User: I have a nanobody design against a DUF3850 domain-containing protein. How does it sit on the target?

Target, possibly one domain of the protein: MCTVHELKIGPMFFSEVLSGNKKAEFRINDREFKCGDFLMLREWEGEYTGNQFIVRITHILEVSNLVSDCSNWVMLSIEPINDQSASVKG

Starting nanobody: EVQLVESGGGLVQPGRSLTLSCAASGFTISGYLTGWYRQAPGKQRELVAAIRGGSTNYADSVKGRFTISRDNAKNSIYLQMNSLRPEDTALYYCAAEEEPIPFTYWGQGTQVTVSS

Advisor: It centres on a target helix, where M12 meets the binder's L33, Y37, A95 and T104, and F13 meets the binder's L33, R52 and E99. In CDR3, E97 lies against both and hydrogen-bonds to their backbone, while P102 rests on target K8, I9 and W44. Framework R45 forms a salt bridge with target E45.

Numbering is sequential along each chain and follows no antibody scheme. All structures and binding effects here are model predictions, so experiments might show something different.

User: With that as the baseline, what do T34->V and E97->D do?

Advisor: Predicted affinity falls sharply, and the candidate has no reliable placement. Aspartate keeps the charge of E97 but is one carbon shorter, so it may not reach the backbone of target M12 and F13. T34 only grazes M12, though its change could also contribute.

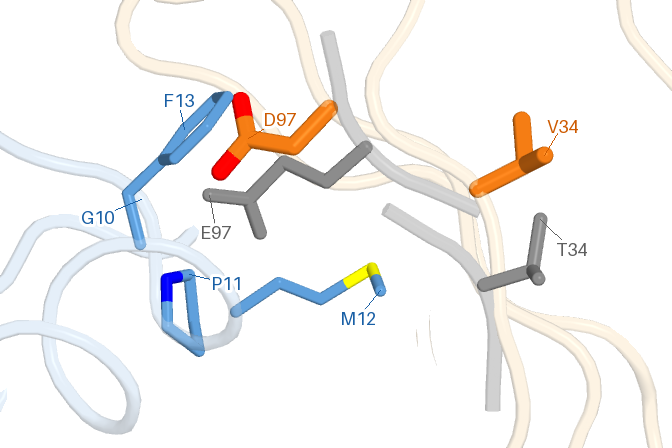
E97->D and T34->V beside target G10, P11, M12 and F13, with old side chains gray, new ones orange and target residues blue. Here and below, any dashes link polar atoms that lie close in one sampled model; the description keeps to bonds found in a majority of the models.

User: What about N57->Q with E98->A?

Advisor: Predicted affinity falls, and the binding position becomes uncertain. N57 in CDR2 hydrogen-bonds to target E16, and the longer glutamine may misplace that amide. E98 has little contact with target F13, but the two effects cannot be separated.

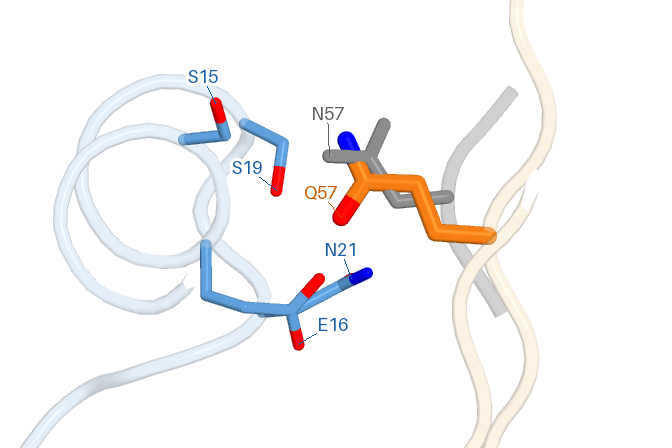
N57->Q near target S15, E16, S19 and N21.

User: And G35->N, A50->R, S55->G and N57->D together?

Advisor: There is a large fall in predicted affinity, with no dependable pose. Binder G35 and A50 are small residues close to target M12, so larger ones may crowd it. Aspartate at 57 would also put a negative charge by target E16. S55 only brushes target N21.

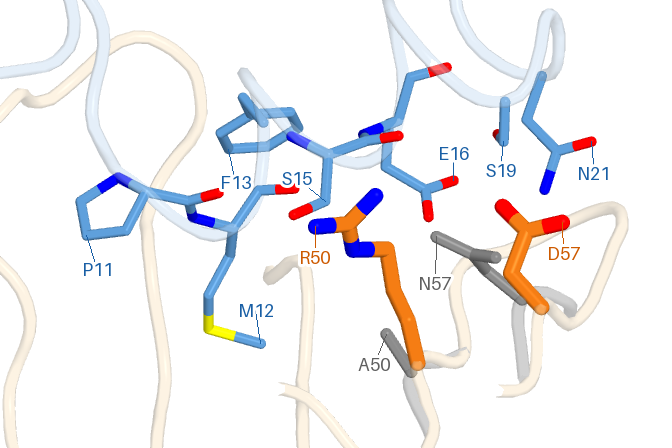
N57->D and A50->R overlaid on the baseline pose, near target M12, F13 and E16.

User: What does G35->R do alone?

Advisor: Predicted affinity falls steeply, and the candidate cannot be placed with confidence. Glycine hardly contacts target M12, but its lack of a side chain may be what leaves room for the methionine. Arginine would bring bulk and charge into that space.

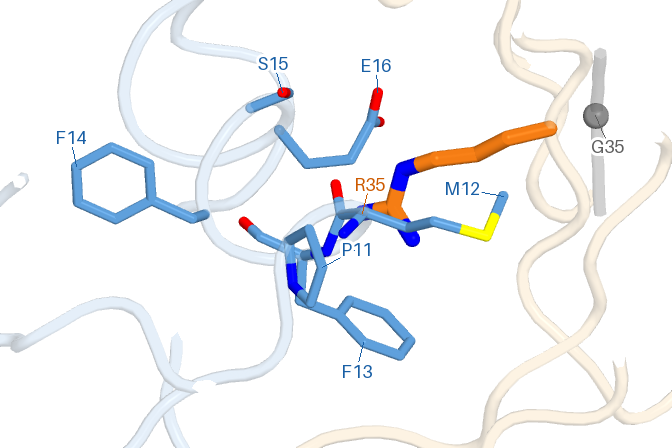
G35->R overlaid on the baseline pose, beside target residues P11 through E16.

User: How about reversing a charge with E98->R?

Advisor: Predicted affinity rises, and this candidate becomes the baseline. Both glutamate and arginine at this CDR3 position only skim target F13, so the direct contacts do not explain the gain.

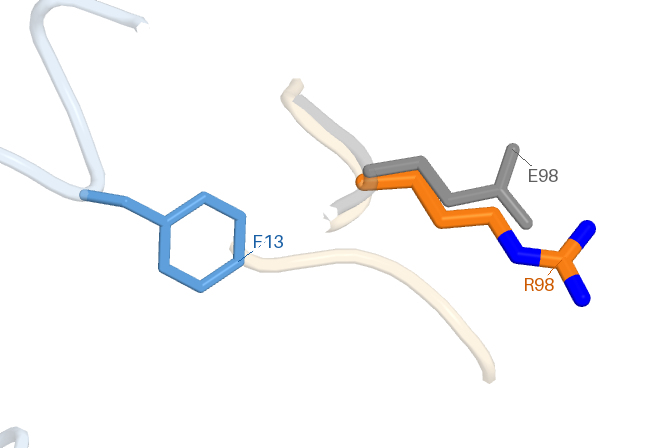
E98->R beside target F13.

User: What happens with T34->M, N57->R, P100->G and I101->F?

Advisor: Together they raise predicted affinity, and all four carry forward. Where N57 offers a hydrogen bond to target E16, R57 forms a salt bridge with it, hydrogen-bonds to S15 and lies along S15, E16 and S19. A long, positive side chain seems well suited to this polar, acidic face of the helix.

In CDR3, G100 gives up the proline's packing against target R27 and W73. Its neighbour E99 gains contact with target F26, including a backbone hydrogen bond, perhaps because glycine lets the loop adjust. Binder M34 still only grazes target M12, and F101 has no consistent partner here. No single change can take the credit.

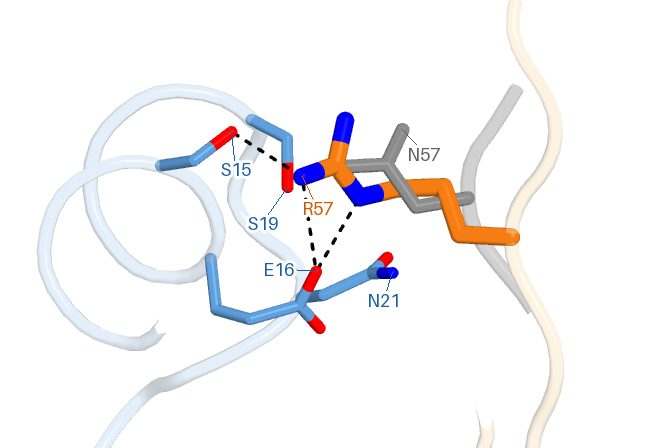
N57->R among target S15, E16, S19 and N21.

User: From there, what about A50->N, A96->V, E97->V and P102->V?

Advisor: Predicted affinity falls a long way, leaving no trustworthy pose. Valine's side chain cannot make the hydrogen bonds from E97 to the backbone of target M12 and F13. Replacing P102 may also loosen the fit against target K8, I9 and W44. Binder A50 and A96 make only marginal contact, though enlarging them could matter.

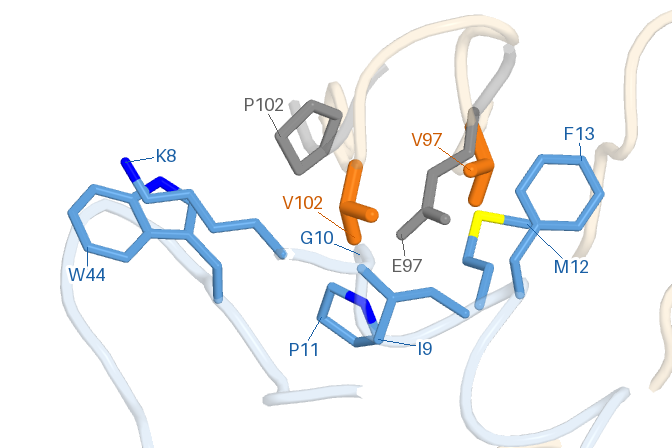
P102->V and E97->V overlaid on the baseline pose, with target K8, I9, M12, F13 and W44.

User: Suppose the changes are M34->T, R57->N, R98->E and E99->L.

Advisor: The result is a steep fall in predicted affinity, and the placement is unresolved. Three changes restore starting residues, which removes the R57 salt bridge to target E16. Leucine at 99 could still lie against target F13, but it cannot pair with K22 or use its side chain to hydrogen-bond to the F26 backbone. Losing these polar links is a plausible cause.

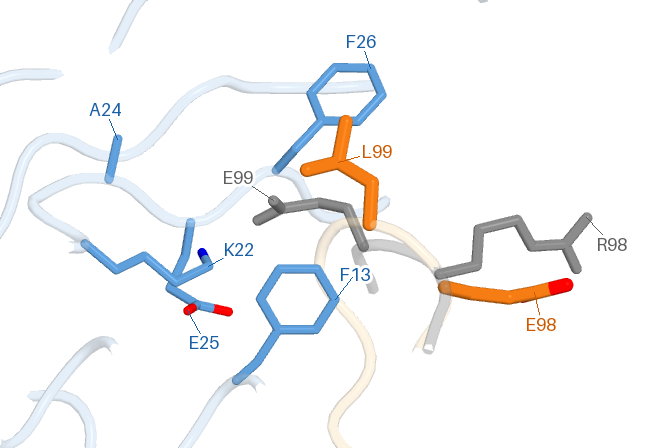
E99->L and R98->E overlaid on the baseline pose, near target F13, K22, E25 and F26.

User: What does L33->S do?

Advisor: It lowers predicted affinity greatly, and no clear pose emerges. L33 in CDR1 sits against target M12 and F13, both hydrophobic. Small, polar serine would probably leave them poorly covered.

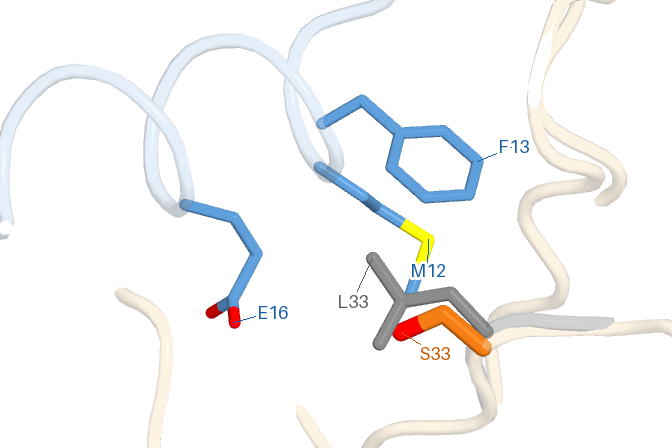
L33->S overlaid on the baseline pose, beside target M12, F13 and E16.

User: And S30->I?

Advisor: Predicted affinity holds about level, so the baseline keeps serine. Neither residue makes lasting contact with the target, so the added hydrophobic surface appears to have nothing to meet.

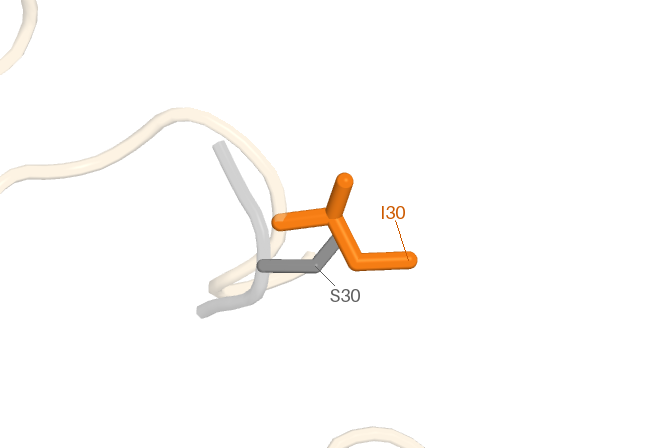
S30->I, with no target residue near enough to draw.

User: How does a candidate with R52->W, E97->L, G100->I and T104->V fare?

Advisor: Its predicted affinity falls sharply, and its position is uncertain. Leucine removes the carboxylate that E97 presents to the target backbone. The other changes could disturb the packing of R52 on target F13 and T104 on target M12, or restrict the loop at G100. Their shares are unknown.

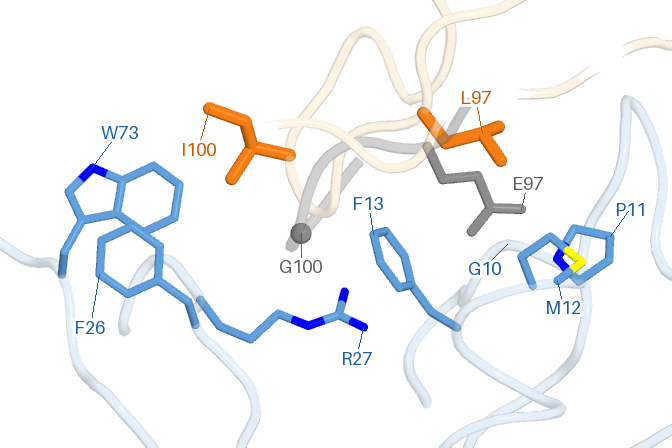
E97->L and G100->I with target M12, F13, F26, R27 and W73.

User: What about the aromatic set L33->Y, R52->Y, E97->W and E99->F?

Advisor: Predicted affinity falls far below the baseline, without a reliable pose. All four original residues touch target F13, so rings at every position may overcrowd it. The candidate also loses both glutamates that hydrogen-bond to the target backbone, along with the salt bridge to target K22.

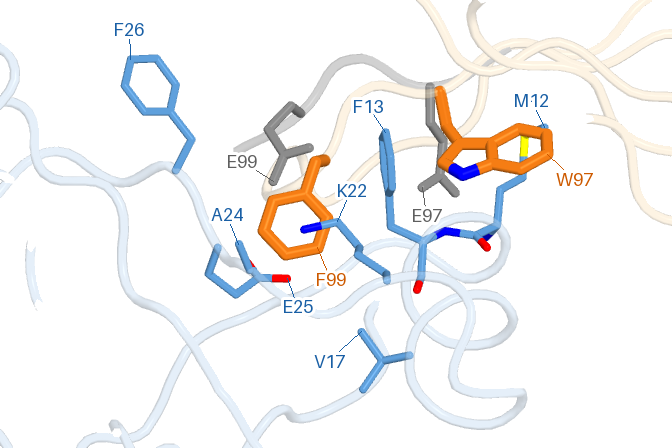
E99->F and E97->W overlaid on the baseline pose, near target M12, F13, K22 and F26.

User: And L33->Y by itself?

Advisor: That alone brings a large fall in predicted affinity and an unsettled pose. Tyrosine may be too bulky, or its hydroxyl too polar, for the space beside target M12 and F13. Taken with the serine result, this suggests that leucine's size and hydrophobicity both matter.

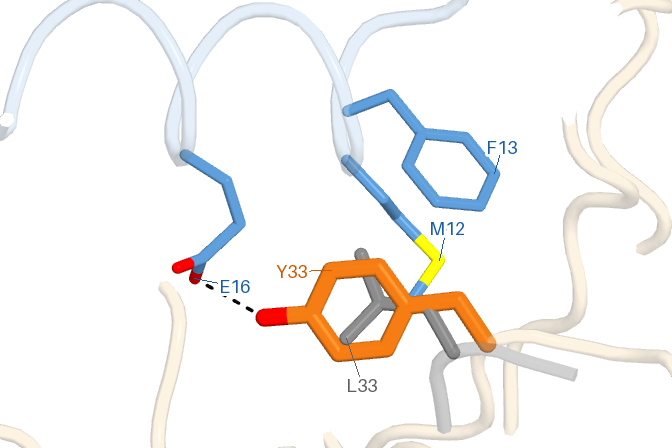
L33->Y beside target M12, F13 and E16.

User: What if L33->Y comes with M34->F, G35->N and A50->K?

Advisor: Predicted affinity again falls heavily. Lysine at 50 might in principle pair with target E16, but there is no dependable structure to support that. The other changes add bulk near target M12, and tyrosine is already damaging alone, so this says little about its companions.

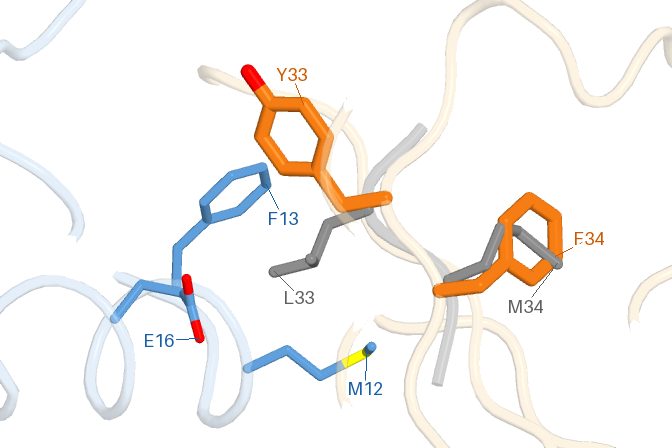
L33->Y and M34->F overlaid on the baseline pose, with target M12, F13 and E16.

User: What do R98->E and F103->E do?

Advisor: Predicted affinity rises, and both enter the baseline. The contacts at these positions offer no explanation: 98 still just brushes target F13, and 103 has no steady partner before or after. Since arginine is favored at 98 in the earlier comparison, F103->E may drive the gain, but the background differs and that change is not isolated. In this new baseline, nearby binder F101 rests against target W73.

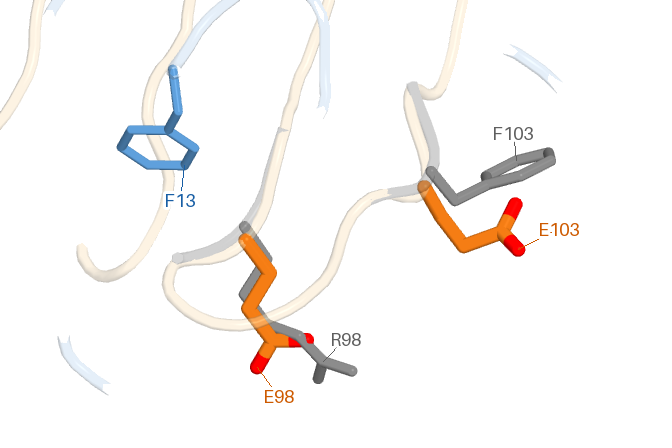
R98->E and F103->E, shown with target F13.

User: How about M34->T, R52->Y, F101->I and E103->P?

Advisor: They lower predicted affinity by a wide margin, with no clear placement. Isoleucine removes the ring that F101 sets against target W73, and tyrosine may not reproduce the fit of R52 on target F13. Proline at 103 could reshape CDR3, while M34 has only slight contact to lose. Any of these may contribute.

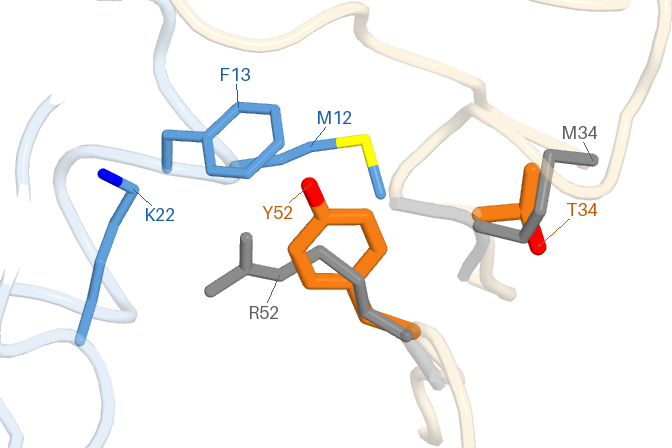
R52->Y and M34->T near target M12, F13 and K22.

User: And R57->G with E99->Q?

Advisor: Predicted affinity falls steeply, and the pose is in doubt. Glycine removes the side chain that spans target S15, E16 and S19. Glutamine at 99 would ease repulsion from nearby target E25, but it gives up the salt bridge to K22. The lost charge pairs probably outweigh that relief, although neither change is tested alone.

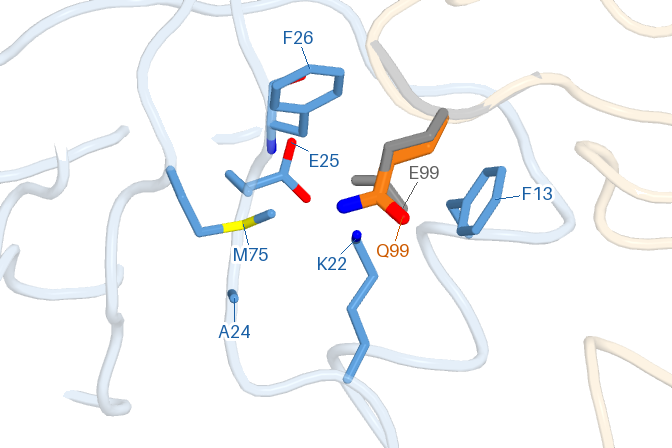
E99->Q among target F13, K22, E25 and F26.

User: Which design comes out best overall?

Advisor: The current baseline, which differs from the start by T34->M, N57->R, P100->G, I101->F and F103->E, with position 98 back at glutamate. Its predicted affinity is far above the starting design's, and confidence in its modelled interface is moderate.

Its sequence is: EVQLVESGGGLVQPGRSLTLSCAASGFTISGYLMGWYRQAPGKQRELVAAIRGGSTRYADSVKGRFTISRDNAKNSIYLQMNSLRPEDTALYYCAAEEEGFPETYWGQGTQVTVSS

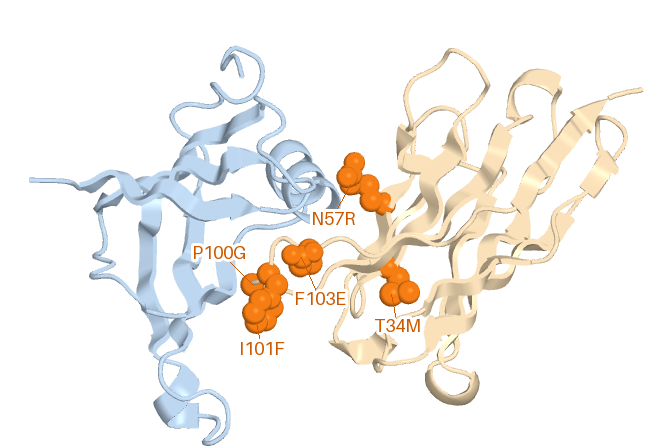
The whole final complex, with the target pale blue, the binder pale orange and side chains that differ from the start as orange spheres.

User: So what does this target want from a binder?

Advisor: The predictions favor a close fit around target M12 and F13, supplied by binder L33, Y37, R52, A95 and T104. The clearest evidence, from single changes, supports a medium-sized hydrophobic residue at 33 and keeping bulky, charged arginine out of 35.

Around that patch, they favor well-placed charged side chains: glutamate at 97 to reach the backbone of target M12 and F13, glutamate at 99 for target K22 and the F26 backbone, and arginine at 57 for target S15, E16 and S19. These preferences come from combined changes, so each is less certain. Binder F101 on target W73, P102 on target K8, I9 and W44, and R45 paired with target E45 complete the modelled interface.

The predictions argue against crowding target M12 and F13 with larger residues, making binder L33 small and polar, shortening E97, or removing the charges at 57, 97 and 99.